# Mutations in a minibinder against a bacterial nucleotidyltransferase domain

A loop isoleucine, set between a proline-valine pair and a tyrosine, gives this site a nonpolar centre, with arginines and acidic residues around it. The target is a bacterial polymerase beta nucleotidyltransferase domain-containing protein, and the binder is a 64-residue design with two helices joined by a loop. All structures and effects described here come from a computational model and remain predictions, untested by experiment.

Target sequence: MLQLREQDRHTLQATLARFPEVRRAWVFGSRAAGRARRASDIDLAIEAPALAPARWHDLIEALEQAPVIYRLDVIHLDTLDDPVLKQAILHNRTPL

Starting binder: MHKHKHKHEEEEEEEEERLFRIYFKIFLQMQENGEEITLAEFYEIVESRFETWRERRRRRRLLQ

Predicted complex (target, then binder):
Amino acid sequence: MLQLREQDRHTLQATLARFPEVRRAWVFGSRAAGRARRASDIDLAIEAPALAPARWHDLIEALEQAPVIYRLDVIHLDTLDDPVLKQAILHNRTPL
Amino acid sequence: MHKHKHKHEEEEEEEEERLFRIYFKIFLQMQENGEEITLAEFYEIVESRFETWRERRRRRRLLQ
């Protein structure tokens, strides 16, 4: 089971909906693996191959301002050049 | 040429106070809904959030 409050899931989905370039959003890390602590970060991987760099900065700013108390660690999956991390995300992710 | 940093510190304190009030309202709602987050855990989360926010603000305010 994805360890994410339904209100936070809804809030993050609504925030990302402002960016039509986003194809998919995934939760990974401890919350997707069922190993989250109550204070755990929310790790997000964003699939948005057409998203320009300036728009990525806008997206990060929008997420920072969202009413979600947890720290958000956000990765642009399409530009990730760390193959170990990319494989880890692909093996253990859940749709946001 | 040289400016005091007090204005930026005041802006940061005001923004953190605003964010804290928002986060505290969310915490109260979580308590009302029976979610098992303690006050100590809430403060841990918010402090981690503010540390990240302060770091990002410093990066955006690069000085020559």
């Amino acid at each position: 089971m994805l360890q994410l409050r339904e209100q936070d899931r809804h809030t993050l989905q609504a925030t990302l909906a402002r960016f039509p370039e986003v194809r998919r959003a995934w939760v990974f890390g401890s919350r997707a693996a069922g190993r989250a602590r109550r204070a755990s970060d929310i790790d997000l991987a964003i699939e948005a191959p057409a998203l320009a760099p300036a728009r990525w900065h806008d997206l990060i700013e929008a997420l920072e301002q969202a009413p979600v108390i947890y720290r958000l660690d956000v990765i642009h999956l399409d530009t990730l050049d760390d193959p170990v991390l990319k494989q880890a995300i692909l093996h253990n992710r859940t749709p946001l | 040429m040289h400016k005091h940093k007090h204005k930026h510190e005041e802006e940061e304190e005001e923004e953190e106070e605003r964010l804290f009030r928002i986060y505290f309202k969310i915490f109260l709602q979580m308590q009302e809904n029976g979610e098992e987050i303690t006050l100590a855990e809430f403060y841990e989360i918010v402090e981690s959030r503010f540390e990240t926010w302060r770091e990002r603000r410093r990066r955006r305010r690069l000085l020559q």

At the start, Tyr23, Ile26 and Met30 of the binder's first helix and Ile45 of its second gather around target Ile69. Binder glutamates pair with target Arg5, Arg37 and Arg38, and binder arginines with target Glu61 and Glu64. Each mutant is made from and compared with the template, meaning the best design so far.

## E15F

E15F is predicted to impair binding. In the first helix, Glu15 only grazes target Gln65, whereas phenylalanine rests against it. Elsewhere, binder Glu36 settles against target Arg38 and binder Arg56 pairs with target Glu61. These gains do not explain the setback.

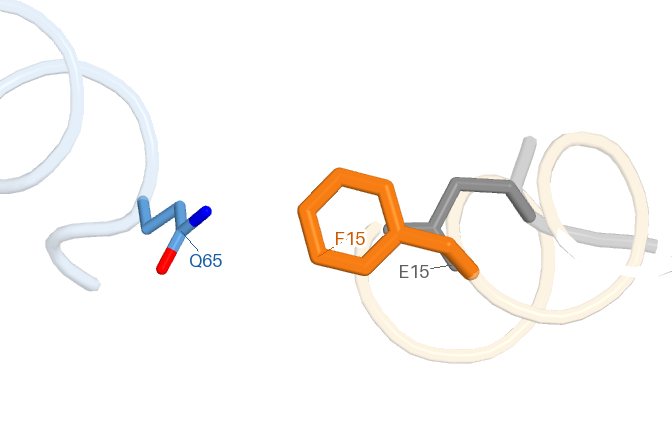
E15F beside target Gln65, with the old side chain in gray, the new one in orange and target residues in blue. The close-ups each come from a single predicted structure, whose polar contacts are dashed; some don't hold up in repeat predictions, and the text doesn't count them.

## I26Y

The I26Y mutant is a far poorer predicted binder. Ile26 lies against target Pro67 and Ile69, and with tyrosine there the model cannot place the binder reliably. This nonpolar patch may have no room for a large ring tipped with a hydroxyl.

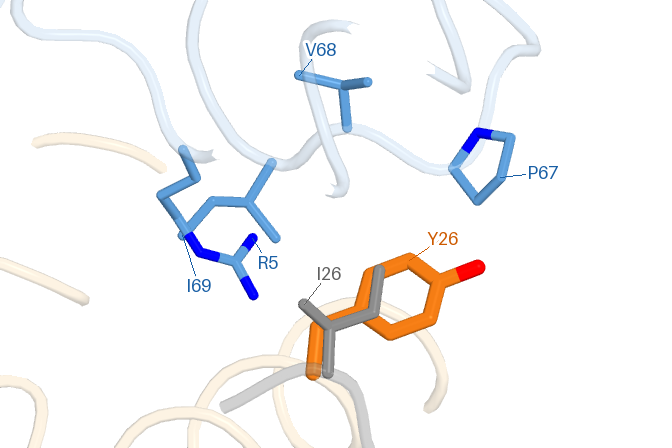
I26Y with target Arg5, Pro67, Val68 and Ile69.

## E35T

E35T is expected to hurt greatly. Glu35, in the binder's loop, lies along target Arg5 and forms a salt bridge with it. Threonine is short and neutral, so loss of that pairing plausibly explains why no dependable complex emerges.

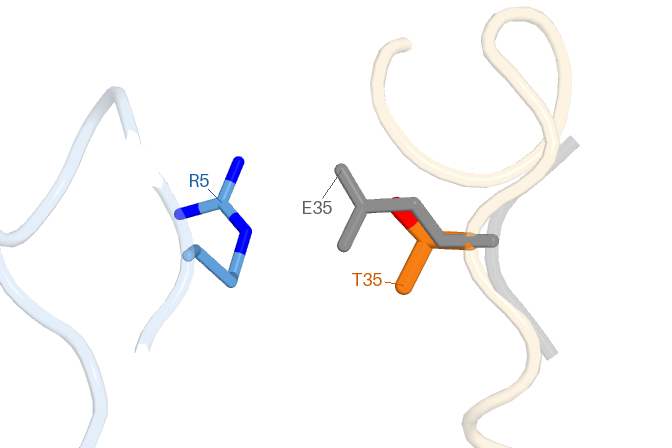
E35T overlaid on the template's pose, beside target Arg5.

## I37L

I37L is predicted to improve binding. In the loop, Ile37 only skims target Arg38, Ile69 and Tyr70, while leucine makes firm contact with Arg38. Moving the branch point outward probably helps the side chain reach the arginine. Although binder Thr52 loses its hydrogen bond to target Arg71, this mutant becomes the template.

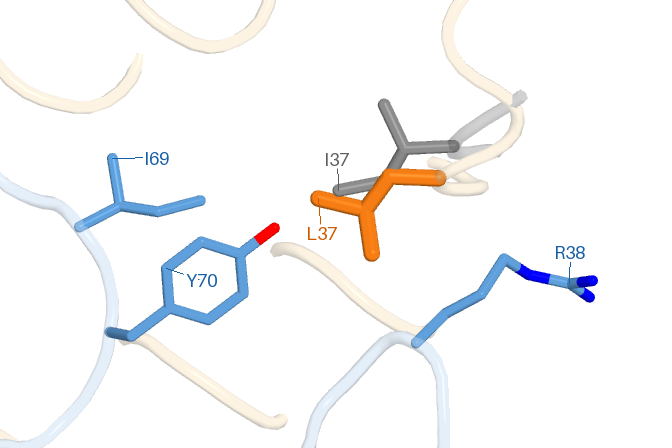
I37L among target Arg38, Ile69 and Tyr70.

## M30H

The predicted effect of M30H is strongly negative. In this template Met30 leans on target Arg5, and the mutant has no well-defined placement. A rigid, polar ring may fit these surroundings less easily than flexible methionine.

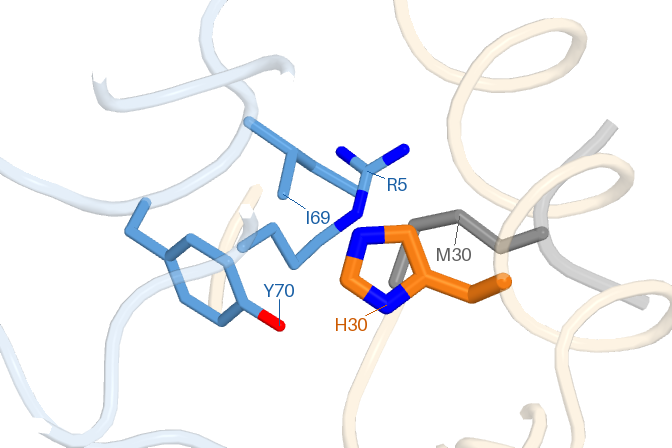
M30H with target Arg5, Ile69 and Tyr70.

## I26E

The I26E mutant is predicted to bind worse. Glutamate keeps the contact with target Ile69, forms a salt bridge with Arg5 and hydrogen-bonds to Gln7, while binder Thr52 regains its bond to target Arg71. However, the new side chain leaves target Pro67 and approaches the negatively charged Asp8. Repulsion and lost nonpolar contact probably outweigh the added bonds.

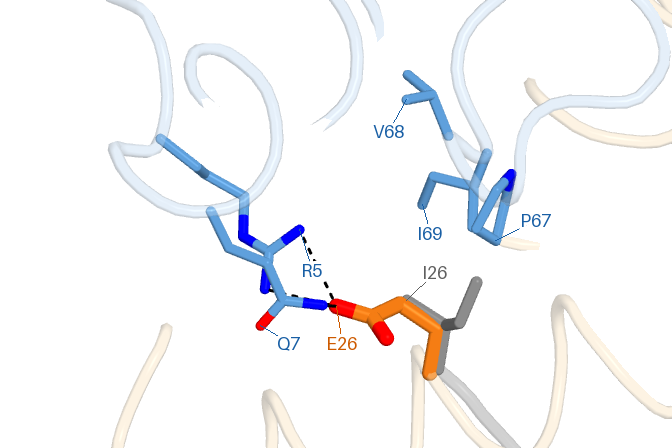
I26E with target Arg5, Gln7, Pro67 and Ile69.

## I26Q and E36D

Together, I26Q and E36D are expected to hurt severely. In the template, Ile26 covers target Pro67 and Ile69, and loop residue Glu36 holds target Arg38 through a backbone hydrogen bond and a salt bridge. The mutant cannot be positioned with confidence. Added polarity at 26, a shorter acid at 36, or both could be responsible.

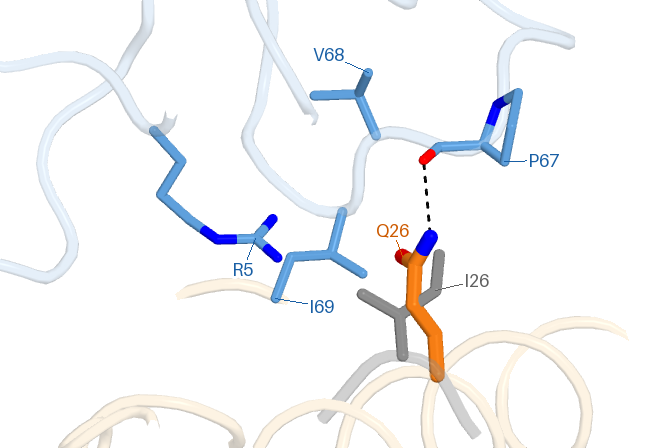
I26Q with target Arg5, Pro67, Val68 and Ile69.

## M30I

M30I is predicted to impair binding sharply. The complex in which Met30 meets target Arg5 gives way to an uncertain arrangement. Isoleucine is also nonpolar, so the problem may be its shape: it is shorter and branches next to the helix backbone.

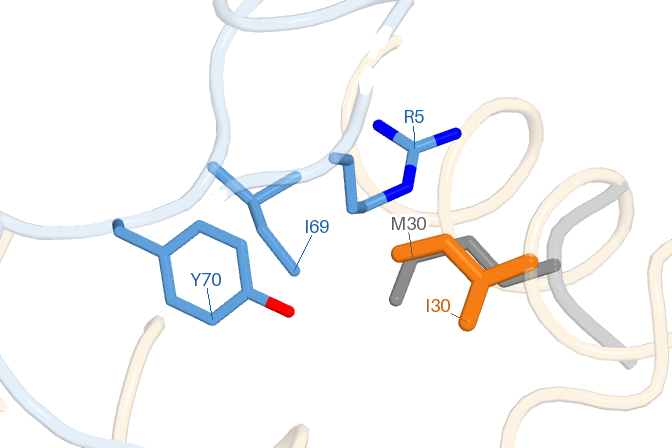
M30I near target Arg5, Ile69 and Tyr70.

## F42M

F42M yields a much poorer predicted binder. Phe42, in the second helix, presses against target Ile69, whereas methionine keeps no consistent contact with the target. The broad, rigid ring likely helps form the nonpolar surface that receives Ile69.

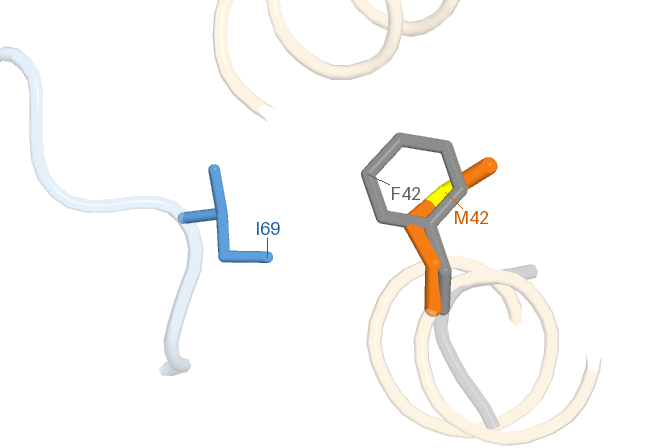
F42M beside target Ile69.

## I45P and R49A

The predicted effect of I45P with R49A is strongly negative. In the second helix, Ile45 contacts target Ala39, Ile69 and Tyr70, while Arg49 hydrogen-bonds to the backbone of target Glu64, Val68, Ile69 and Tyr70. The model finds no reliable complex for the mutant. Proline may distort the helix and alanine cannot make arginine's side-chain bonds, but their effects cannot be separated here.

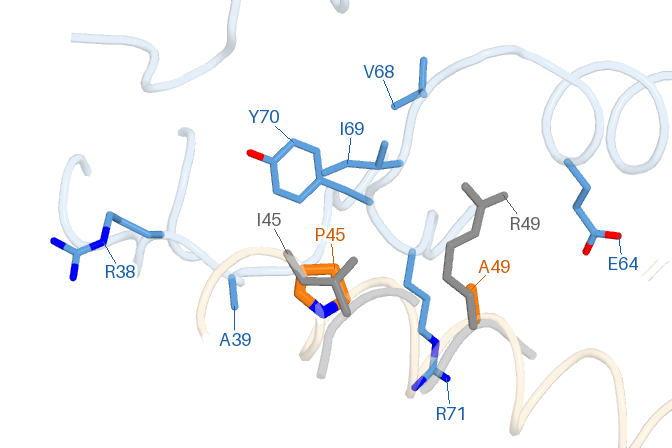
I45P and R49A overlaid on the template's pose, with target Ala39, Glu64 and Val68 through Arg71.

## R18E and E35R

The mutant carrying R18E and E35R is predicted to bind far worse. Arg18, in the first helix, only brushes target Gln65, whereas Glu35 pairs with target Arg5. After both charge reversals, the binder's position is uncertain. Repulsion between binder Arg35 and target Arg5 is a plausible cause, consistent with E35T, though R18E may contribute.

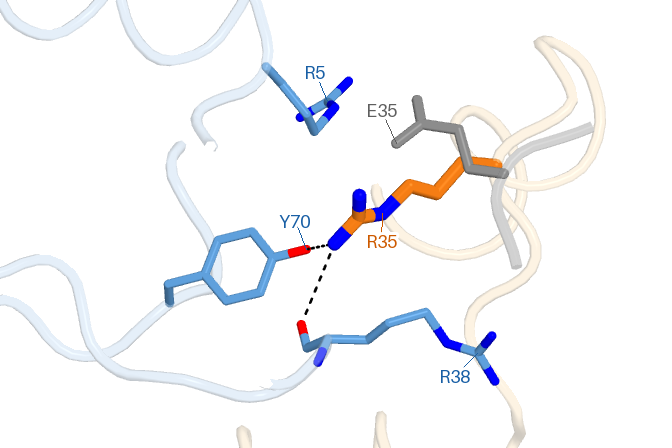
E35R with target Arg5, Arg38 and Tyr70.

## Y23L and M30H

Y23L with M30H is expected to help. Leu23 keeps the tyrosine's contact with target Ile69. His30 touches target Arg5 as methionine does, but also hydrogen-bonds to it and reaches Tyr70. Binder Leu37 and Glu44 gain contact with target Ile69 and Ala39, respectively, and binder Ser48 bonds to target Asp41. In exchange, binder Glu36 loses its salt bridge to target Arg38, and binder Arg49 loses its bond to the target's Glu64 backbone and its packing against Ile69.

M30H alone is strongly unfavorable in the same template, so the smaller residue at 23 may let the helix settle in a way that suits histidine. Y23L is not tested alone. Both mutations enter the template.

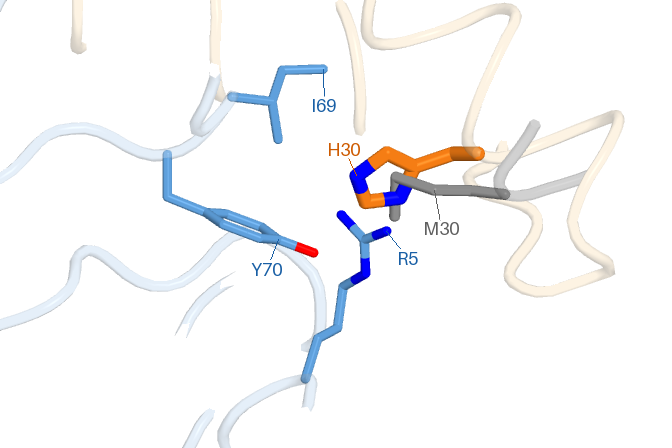
M30H beside target Arg5, Ile69 and Tyr70.

## I26Q

I26Q alone is predicted to impair binding. Glutamine still meets target Pro67 and Ile69 and adds a hydrogen bond to the Ile69 backbone. Binder His30 gains contact with target Ile69 as binder Leu37 loses it. As with glutamate, new bonding apparently fails to repay the cost of putting a polar group against a nonpolar patch.

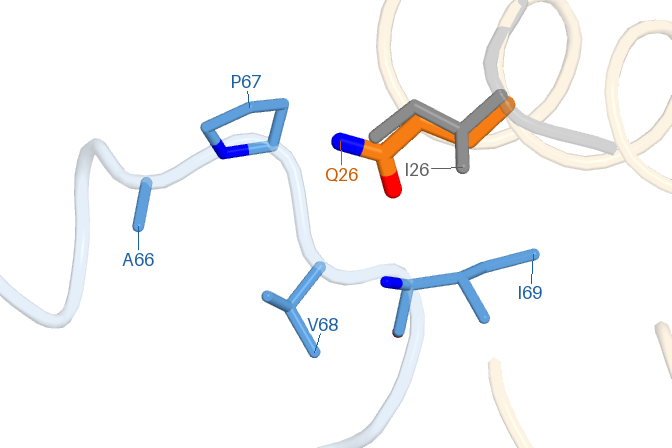
I26Q alongside target Ala66 through Ile69.

## E41R

E41R is expected to hurt greatly. Glu41, in the second helix, lies against target Arg38 in a salt bridge, and the mutant has no convincing bound arrangement. The reversal probably turns attraction into repulsion at this arginine-rich loop.

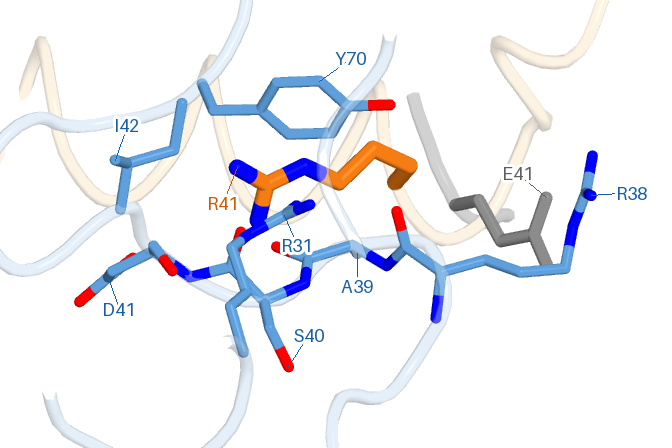
E41R overlaid on the template's pose, near target Arg31, Arg38, Asp41 and Tyr70.

## S48A

The S48A mutant is a better predicted binder. In the second helix, Ser48 hydrogen-bonds to target Asp41 and touches Arg71. Alanine gives up the Asp41 bond but stays against Arg71 and gains a backbone hydrogen bond to it. Binder Glu51 also forms a salt bridge with that arginine, while binder Arg49 loses its bond to the target's Tyr70 backbone. Closer engagement of Arg71 and alanine's preference for helices may both contribute. S48A is carried forward.

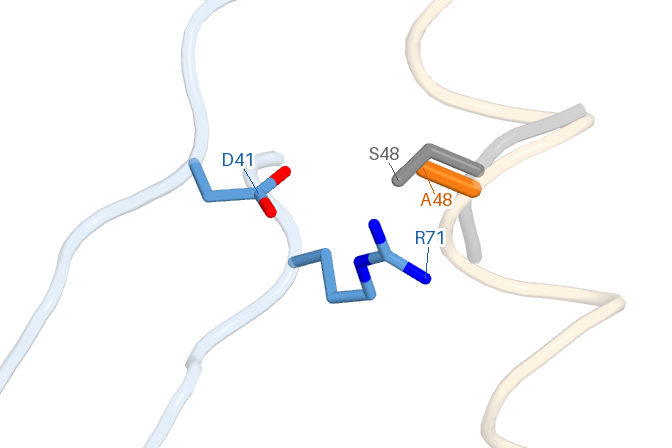
S48A with target Asp41 and Arg71.

## E35Q and L37W

Combining E35Q and L37W is predicted to impair binding severely. In the template's loop, Glu35 pairs with target Arg5, and Leu37 sits against target Arg38 and Ile69. The mutant's placement is unresolved. Glutamine removes the charge and tryptophan may be too bulky, so either could be at fault.

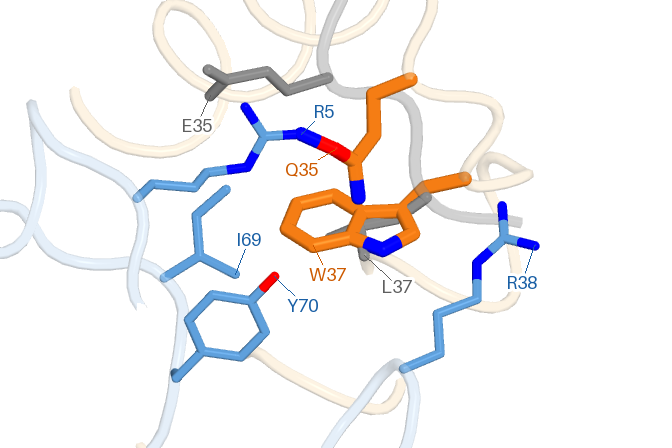
E35Q and L37W with target Arg5, Arg38, Ile69 and Tyr70.

## I26Q in the Ala48 template

In this template, the predicted effect of I26Q is negative. Glutamine contacts target Pro67 and Ile69 as isoleucine does, now without the backbone hydrogen bond. The contacts alone do not explain the difference, but it fits a preference for a nonpolar side chain.

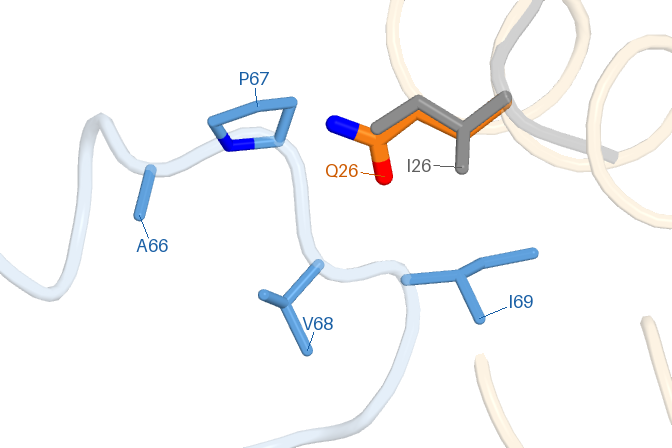
I26Q with target Ala66, Pro67, Val68 and Ile69.

## R56H

The R56H mutant is predicted to bind worse. Arg56, late in the second helix, forms salt bridges with Glu61 and Glu64 on a target helix. Histidine touches and hydrogen-bonds to Glu64 but makes neither bridge. Being shorter and mostly neutral, it is probably a poorer match for this acidic patch.

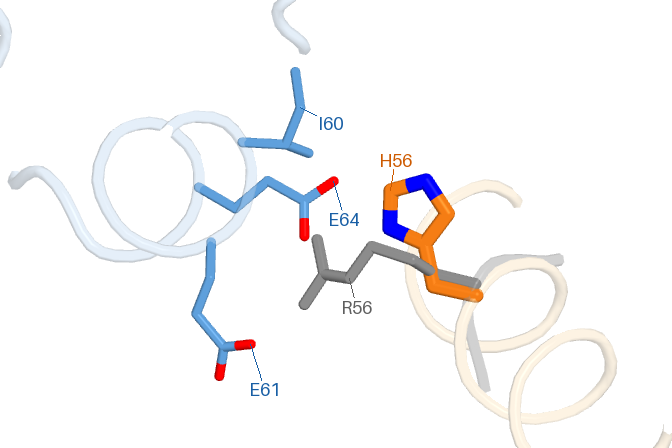
R56H with target Ile60, Glu61 and Glu64.

## E41R and R60I

E41R with R60I gives a far poorer predicted binder. Glu41 pairs with target Arg38, while Arg60, near the binder's end, has only marginal contact with target Glu61. The mutant cannot be placed reliably. The earlier E41R result suggests that the charge reversal is enough to explain this, leaving the effect of R60I unknown.

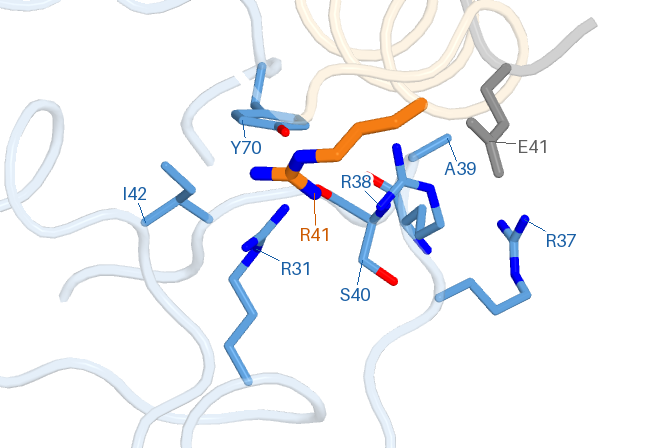
E41R overlaid on the template's pose, near target Arg31, Arg37, Arg38 and Tyr70.

## The final design and what the predictions favor

The best design is the S48A mutant, which also carries Y23L, M30H and I37L. It is predicted to bind far better than the starting binder, and its interface is modelled with confidence.

Final binder: MHKHKHKHEEEEEEEEERLFRILFKIFLQHQENGEELTLAEFYEIVEARFETWRERRRRRRLLQ

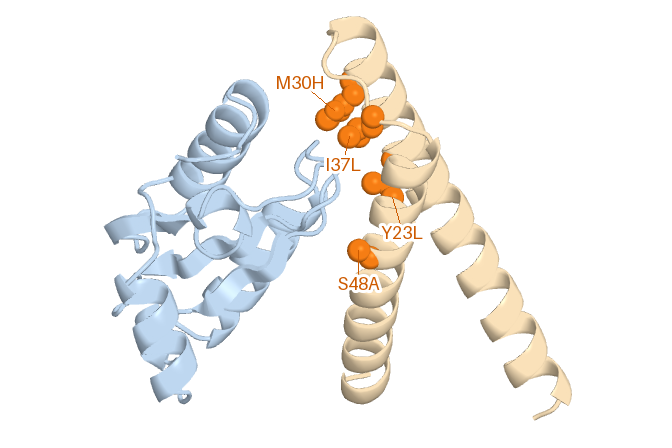
The final complex, with the target in pale blue, the binder in pale orange and side chains that differ from the start as orange spheres.

The predictions favor a nonpolar cradle for target Ile69, built from binder Leu23, Ile26, Leu37, Phe42 and Ile45. Among the residues tried, they prefer compact, nonpolar isoleucine at 26, leucine at 37 and an aromatic ring at 42. His30 adds a hydrogen bond to target Arg5, but is favored only alongside Leu23.

Around this centre, the model favors complementary charges: binder Glu35, Glu41, Glu44 and Glu51 face target Arg5, Arg38, Arg37 and Arg71, respectively, and binder Arg56 spans target Glu61 and Glu64. Single mutations support the choices at 35, 41 and 56. In the second helix, a small alanine at 48 suits target Arg71, and Arg49 bonds to the backbone of the target's central loop.

The predictions argue against polar or bulky residues at binder position 26, isoleucine at 30, and removing or reversing the charges that face target Arg5 and Arg38. Proline at 45, alanine at 49 and tryptophan at 37 are also suspect, though each appears only in a double mutant.